# Designing a minibinder against a ferric uptake regulation protein

How can a small helical protein hold a surface that mixes charged, polar and greasy groups? Charges need partners to compensate for lost water, while rings and aliphatic chains need neighbors of the right shape. Our target, the ferric uptake regulation protein from unclassified Gammaproteobacteria, poses both problems at one site.

Target sequence: MTENDAALKEAGLKVTHPRVRILELFQSDPKTHYNAEEVHNYLIKNNESIGLATIYRVLTQLETAGLLQKNNFDDSTSTYEIKKQHHDHLICTECGKIIEFIDEDLEVMQEKISKKHNFKLTSHVMTLFGTCSDSKCVNRKKS

Starting binder, 68 residues: GPPPSEADLSEEELDRALDELLSRHFQRLRRMEAAGRITHAEAHEMMEALAKKASLAGRRRLFRRLVQ

A model of the two together, with the target as the first chain:
């Protein structure tokens, strides 16, 4: 019995091959942000014949069970990542690079603002959009 | 034994049957996208909506509808 088998059972999900393989994908690189088609492509490259429909269903099930987090950074597709401690996102609008970060000064500032307005802060969501200055921005899209 | 009806399927059997049926619908959507009848974003939205419905409490009714 693997660690992922235990995580699935603890979340109230029966252990199935597609659930295990998809959860393993995200666990192997916790900074992974994949949509369903990217998951499908990854699994094909690793000789898995899990169908796209199954992947869509499993991603929904894992997100609902609290094992994955769903992000809607734009209006076109949903991406998923392993559910973990809070972090924010910085996204390059040209190449799609996604940087996860936690900035302690920013977190303190958010708490100060909440306290000033008599709020107990329970959560926040912050996504910064920009263009990376890296000359290695090789995934830049052309219109 | 006798052939199983939709009402006799276990939850696991129902989920597997739904995945097979949805795969056929997904293939249809992909063909429509390739033919230019829908955009890539529209196909994704339809696939996601179907998968979400197939994960909800009413999925036995969805299965029954899809096999008709």
């Amino acid at each position: 019995m693997t660690e992922n088998d235990a995580a699935l059972k603890e979340a109230g999900l029966k252990v199935t091959h597609p659930r295990v393989r998809i959860l393993e994908l995200f666990q192997s690189d916790p900074k992974t942000h994949y949509n369903a088609e990217e998951v499908h492509n990854y699994l094909i490259k690793n000789n898995e014949s899990i169908g796209l429909a199954t992947i869509y269903r499993v991603l929904t099930q894992l997100e609902t069970a609290g094992l994955l987090q769903k992000n809607n950074f734009d209006d076109s597709t949903s991406t998923y990542e392993i559910k973990k401690q809070h972090h924010d996102h910085l996204i390059c609008t040209e190449c799609g690079k996604i940087i996860e970060f936690i900035d302690e000064d920013l977190e303190v500032m958010q708490e100060k603002i909440s306290k000033k307005h008599n709020f107990k802060l329970t959560s926040h969501v912050m996504t910064l959009f920009g263009t990376c200055s890296d000359s290695k921005c090789v995934n830049r899209k052309k219109s | 034994g006798p052939p199983p009806s939709e009402a006799d399927l276990s939850e696991e059997e129902l989920d597997r049957a739904l995945d097979e049926l949805l795969s056929r619908h997904f293939q249809r959507l992909r063909r429509m996208e390739a033919a230019g009848r829908i955009t890539h974003a529209e196909a994704h939205e339809m696939m996601e909506a179907l998968a979400k419905k197939a994960s909800l409490a009413g999925r036995r009714r969805l299965f029954r509808r899809l096999v008709q």

Every structure and outcome here is computed, with verdicts coming from predicted interfaces rather than laboratory measurements.

At the start, the binder's first helix sets acidic residues against target K14 and R57 and rests F26 on target L52, A53 and Y56. Its second helix runs past target Y56 toward K70 and a nearby loop. Each candidate is made from the best design so far, the incumbent, and compared with it.

## E12K + A51E

According to the prediction, E12K + A51E makes the binder worse at holding the target. E12, in the first helix, had a salt bridge with target K14, while A51, in the second, packed against target Y56 and R57. The candidate has no reliable pose, so its contacts are unknown. Charge repulsion at 12 and crowding at 51 are both plausible. The starting design stays.

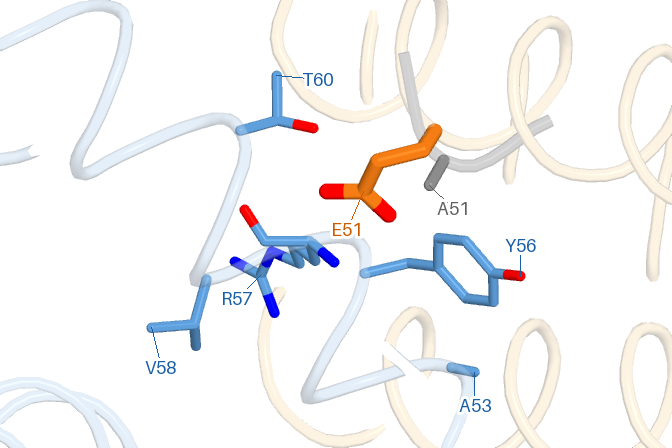
A51E near target Y56 and R57, with the old side chain gray, the new one orange and target residues blue. Throughout, dashed lines are the polar contacts of just the one model drawn; the description keeps to bonds found in a majority of the models.

## L22M + S55A

L22M + S55A versus the incumbent: predicted stronger. In the first helix, position 22 trades packing on target R57 for packing on A53. In the second, serine only grazed the target, whereas A55 settles against target T60 and Q61. Better nonpolar fit may outweigh the contacts that binder A51 and A54 lose with target R57, though neither edit is tested alone. Both carry forward.

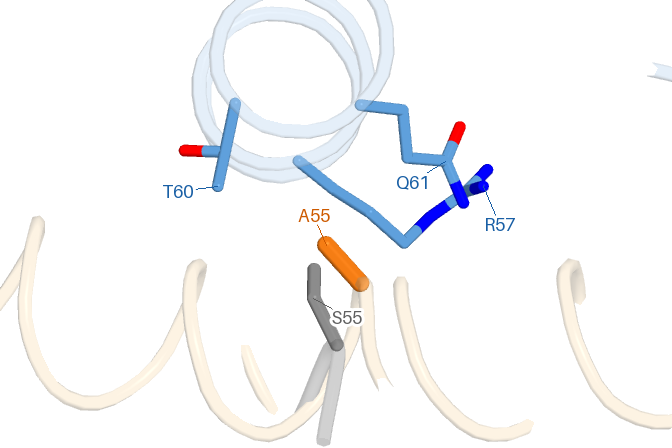
S55A beside target R57, T60 and Q61.

## D15E

D15E, in the first helix, is predicted to favor binding. Aspartate already formed a salt bridge with target R57. Glutamate keeps it, adds a bridge to target R19 and hydrogen-bonds to target Q61. The charge is unchanged, so the gain probably comes from the reach of an extra methylene. E15 joins the incumbent.

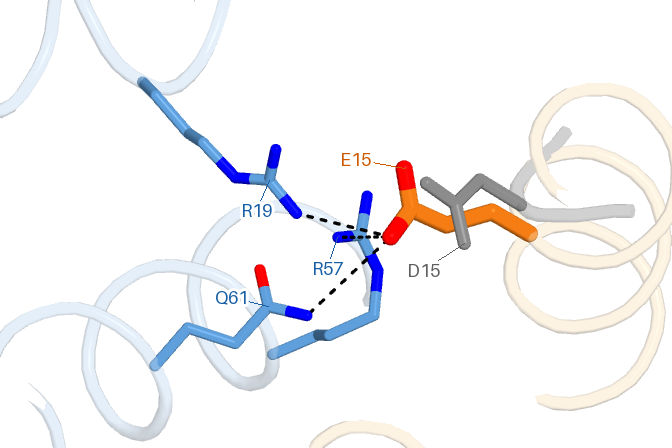
D15E among target R19, R57 and Q61.

## E15D + K52G

The model expects E15D + K52G to loosen the binder's hold. The shorter acid loses target R19 and Q61, and binder D19 stops packing on target R57. Position 52 only brushes target T60 either way, although glycine may destabilize the second helix. The result fits the importance of reach at 15 without isolating it. Neither edit is kept.

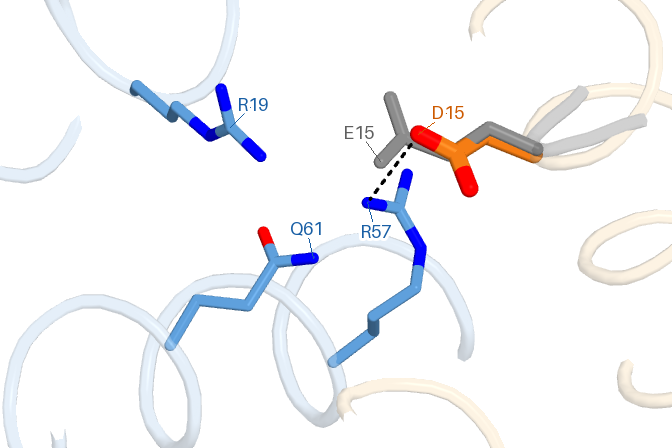
E15D with target R19, R57 and Q61.

## E12Q + M47V

Against the incumbent, E12Q + M47V is predicted to bind far more weakly. Glutamine removes the charge that paired with target K14. Valine replaces a second-helix methionine that lay on target Y56 with a short, branched side chain less suited to helices. With no trustworthy pose, we cannot tell which matters more. The incumbent stands.

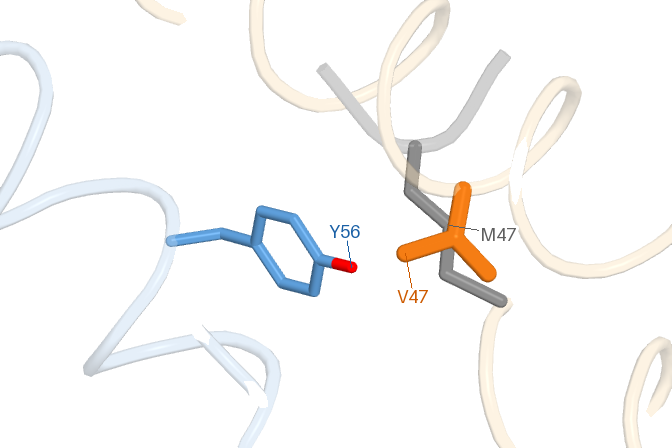
M47V beside target Y56.

## A55V + G58L

A55V + G58L, both in the second helix, favors binding in the prediction. Valine keeps alanine's packing on target T60 and Q61 while offering more nonpolar surface. Leucine skims target Q61, where glycine had no steady contact, and binder H40 gains a hydrogen bond to target E37. Fuller packing or a steadier helix could explain the gain. Both edits carry forward.

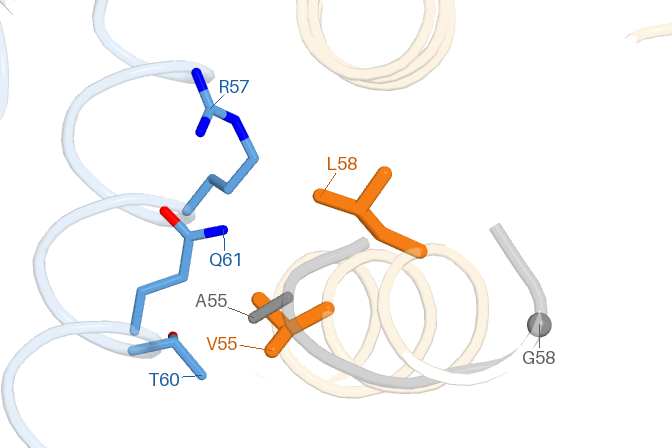
A55V and G58L near target R57, T60 and Q61.

## E48Y

According to the prediction, E48Y leaves the binder no better or worse at holding the target. This second-helix glutamate formed a salt bridge with target K70 and hydrogen bonds to target S78 and Y80. Tyrosine instead packs on K70 and hydrogen-bonds to target E63, while binder K52 no longer sits close to K70's like charge. These changes may roughly cancel. E48 stays.

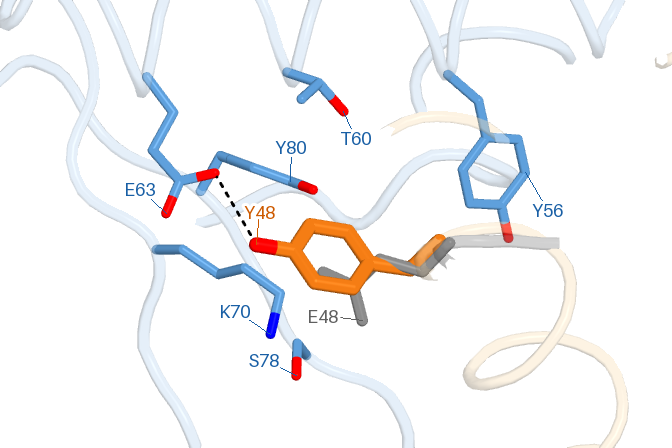
E48Y among target E63, K70, S78 and Y80.

## F26M + A51I

F26M + A51I versus the incumbent: computed to be weaker. M26 still meets target L52, A53 and Y56, and I51 still meets Y56. However, binder H44 shifts from target Y56 toward S76, and binder H40 loses target E37. Losing a flat ring or adding bulk at 51 may disturb the fit around the tyrosine. Both edits are dropped.

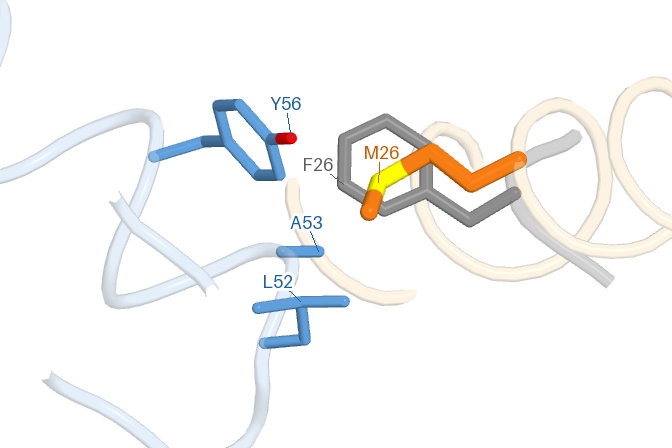
F26M against target L52, A53 and Y56.

## E11Y + V55L

E11Y + V55L is expected to disfavor binding strongly. In the first helix, E11 had a salt bridge with target R19, which tyrosine exchanges for packing on target K14. L55 touches target T60 and Q61, as valine did. The lost charge pair is the visible cost, but leucine may also fit less well. The incumbent is unchanged.

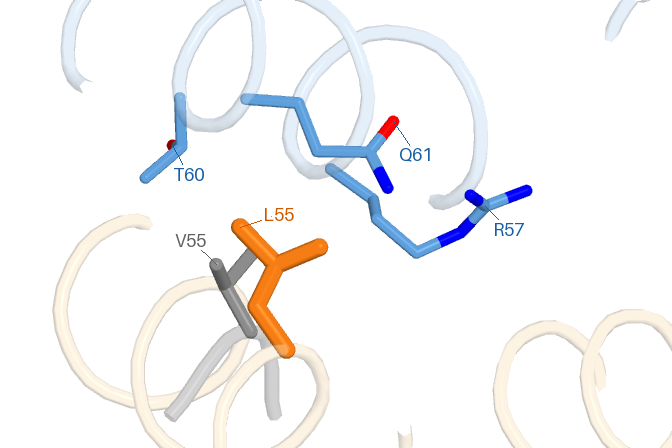
V55L near target R57, T60 and Q61.

## E48D

In the model, E48D makes the binder's hold neither better nor worse. Aspartate retains the salt bridge to target K70 but gives up the hydrogen bonds to target S78 and Y80. Together with the tyrosine result, this suggests a tolerant position where those bonds add little net benefit. E48 remains.

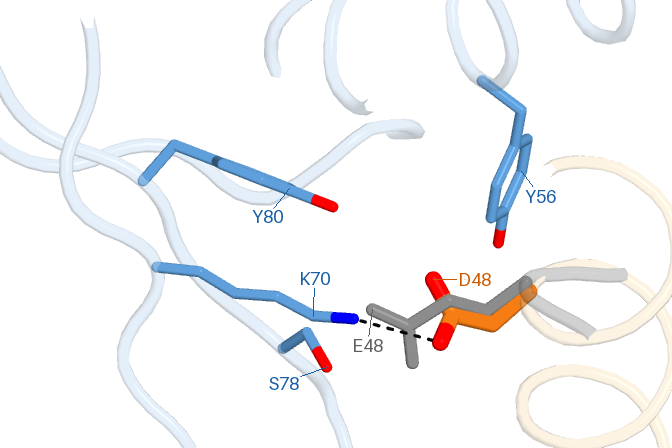
E48D with target K70, S78 and Y80.

## H40K + M47S

Compared with the incumbent, H40K + M47S gives weaker predicted binding. Lysine at 40, in the second helix, loses histidine's hydrogen bond to target E37 and finds no steady partner despite its complementary charge. Serine still touches target Y56 but has less surface to offer than methionine. Binder H44 and E48 also lose hydrogen bonds to target S78 and Y80, respectively. Either edit could be responsible, and neither is kept.

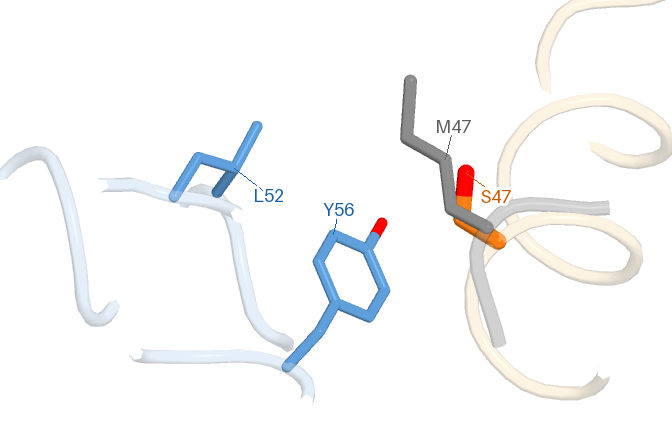
M47S near target L52 and Y56.

## E15K

E15K is predicted to disfavor binding heavily. Lysine still packs on target R57, but puts a positive charge where glutamate bridged target R19 and R57. Attraction becomes repulsion, the likely cause of so large a loss from a single edit. E15 stays.

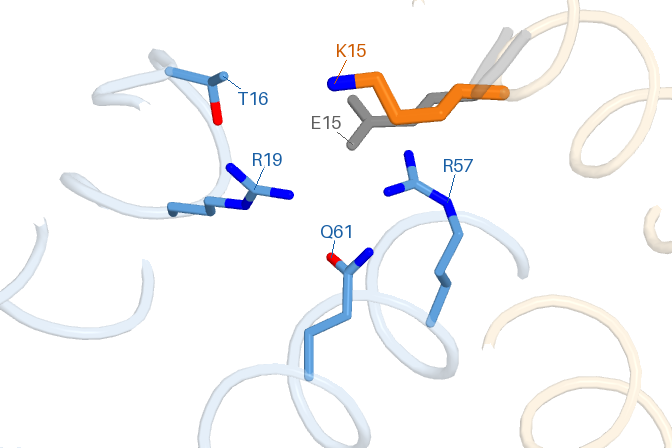
E15K facing target R19 and R57.

## D19E + A41K

By the prediction, D19E + A41K makes the binder far worse at holding the target. In the first helix, E19 preserves the hydrogen bond to target T54 and the bridge to R57. Positions 15 and 19 stop packing on that arginine, while binder M22 starts to. In the second helix, K41 packs on target D75 and bonds to its backbone, where alanine made only glancing contact. These shifts do not readily explain the size of the loss. Both edits are discarded.

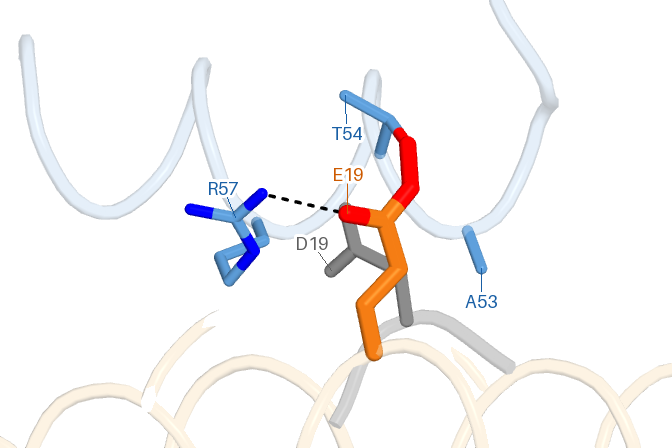
D19E beside target A53, T54 and R57.

## F26V

F26V versus the incumbent: predicted much weaker. Valine still packs on target L52 and A53 but no longer reaches Y56. This lone edit suggests that position 26 needs enough bulk to span the whole patch. F26 is retained.

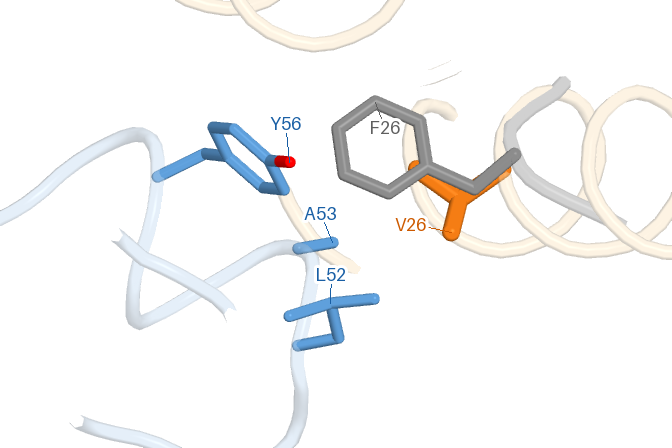
F26V with target L52, A53 and Y56.

## E15L

E15L at this interface disfavors binding, according to the model. Leucine preserves packing on target R57 but cannot form the salt bridges to it and R19. The penalty is smaller than lysine's, consistent with losing attraction without adding repulsion. The incumbent keeps E15.

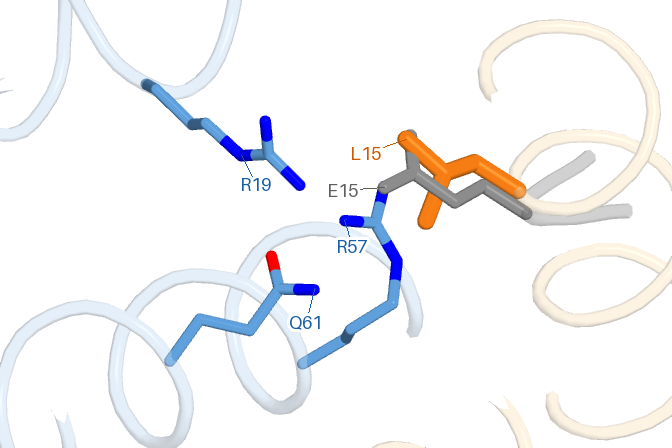
E15L among target R19, R57 and Q61.

## H44D + M47R

The prediction has H44D + M47R making the binder better at holding the target. In the second helix, D44 preserves histidine's hydrogen bonds to target Y56 and the S78 backbone, and still packs on T77, though no longer on Y56 or S78. R47 lies on target Y56 as methionine did, and binder E48 loses its bond to target Y80. Arginine can interact favorably with an aromatic ring, but the contacts do not establish the cause or divide the credit. Both edits are kept.

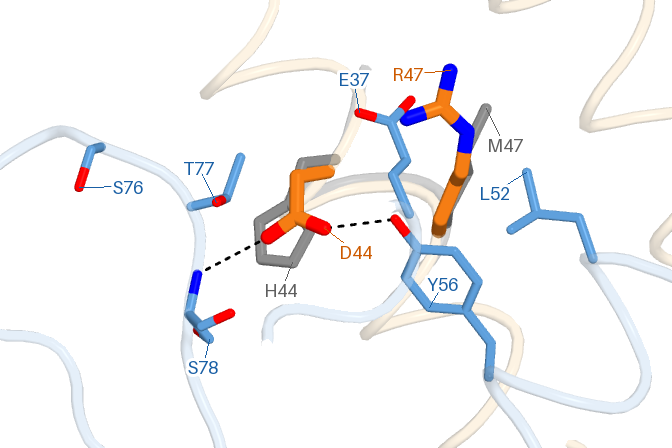
H44D and M47R near target Y56, T77 and S78.

## The resulting design

The best design overall carries D15E + L22M + H44D + M47R + S55V + G58L. Its modelled interface is confident, and it is predicted to bind far better than the start.

Final sequence: GPPPSEADLSEEELERALDELMSRHFQRLRRMEAAGRITHAEADEMREALAKKAVLALRRRLFRRLVQ

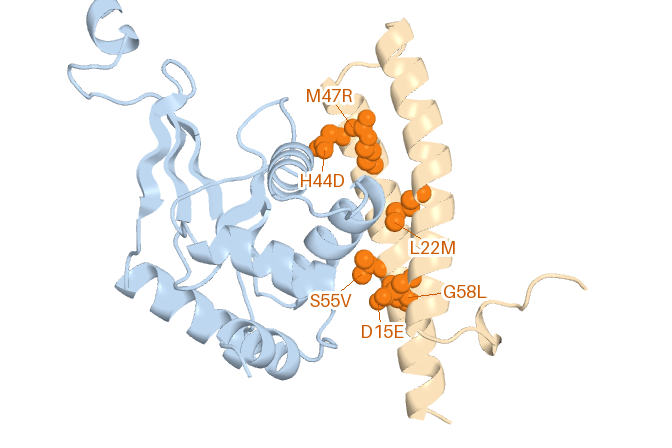
The final complex, with the target pale blue, the binder pale orange and side chains that differ from the start as orange spheres.

## What this target wants

The predictions favor an acidic first helix facing target K14, R19 and R57. The clearest preference is glutamate at binder position 15, long enough to span the arginines. Aspartate and leucine do less well there, and lysine is especially costly. Binder E11 and D19 complete this face, pairing with target K14 and R57 in the final model, although neither is tested alone.

Around target Y56, the predictions favor a large side chain at 26, with phenylalanine the best tried and valine one to avoid. Paired edits give more tentative support to long side chains at 47, a small one at 51 and a hydrogen-bond acceptor at 44. The favored design also sets M22 against target A53, H40 against E37, and a compact nonpolar V55 against T60 and Q61, with L58 nearby. Position 48 is permissive, accepting either acid or tyrosine. Above all, the predictions argue against placing positive charge beside the target's arginines or withdrawing bulk from its tyrosine.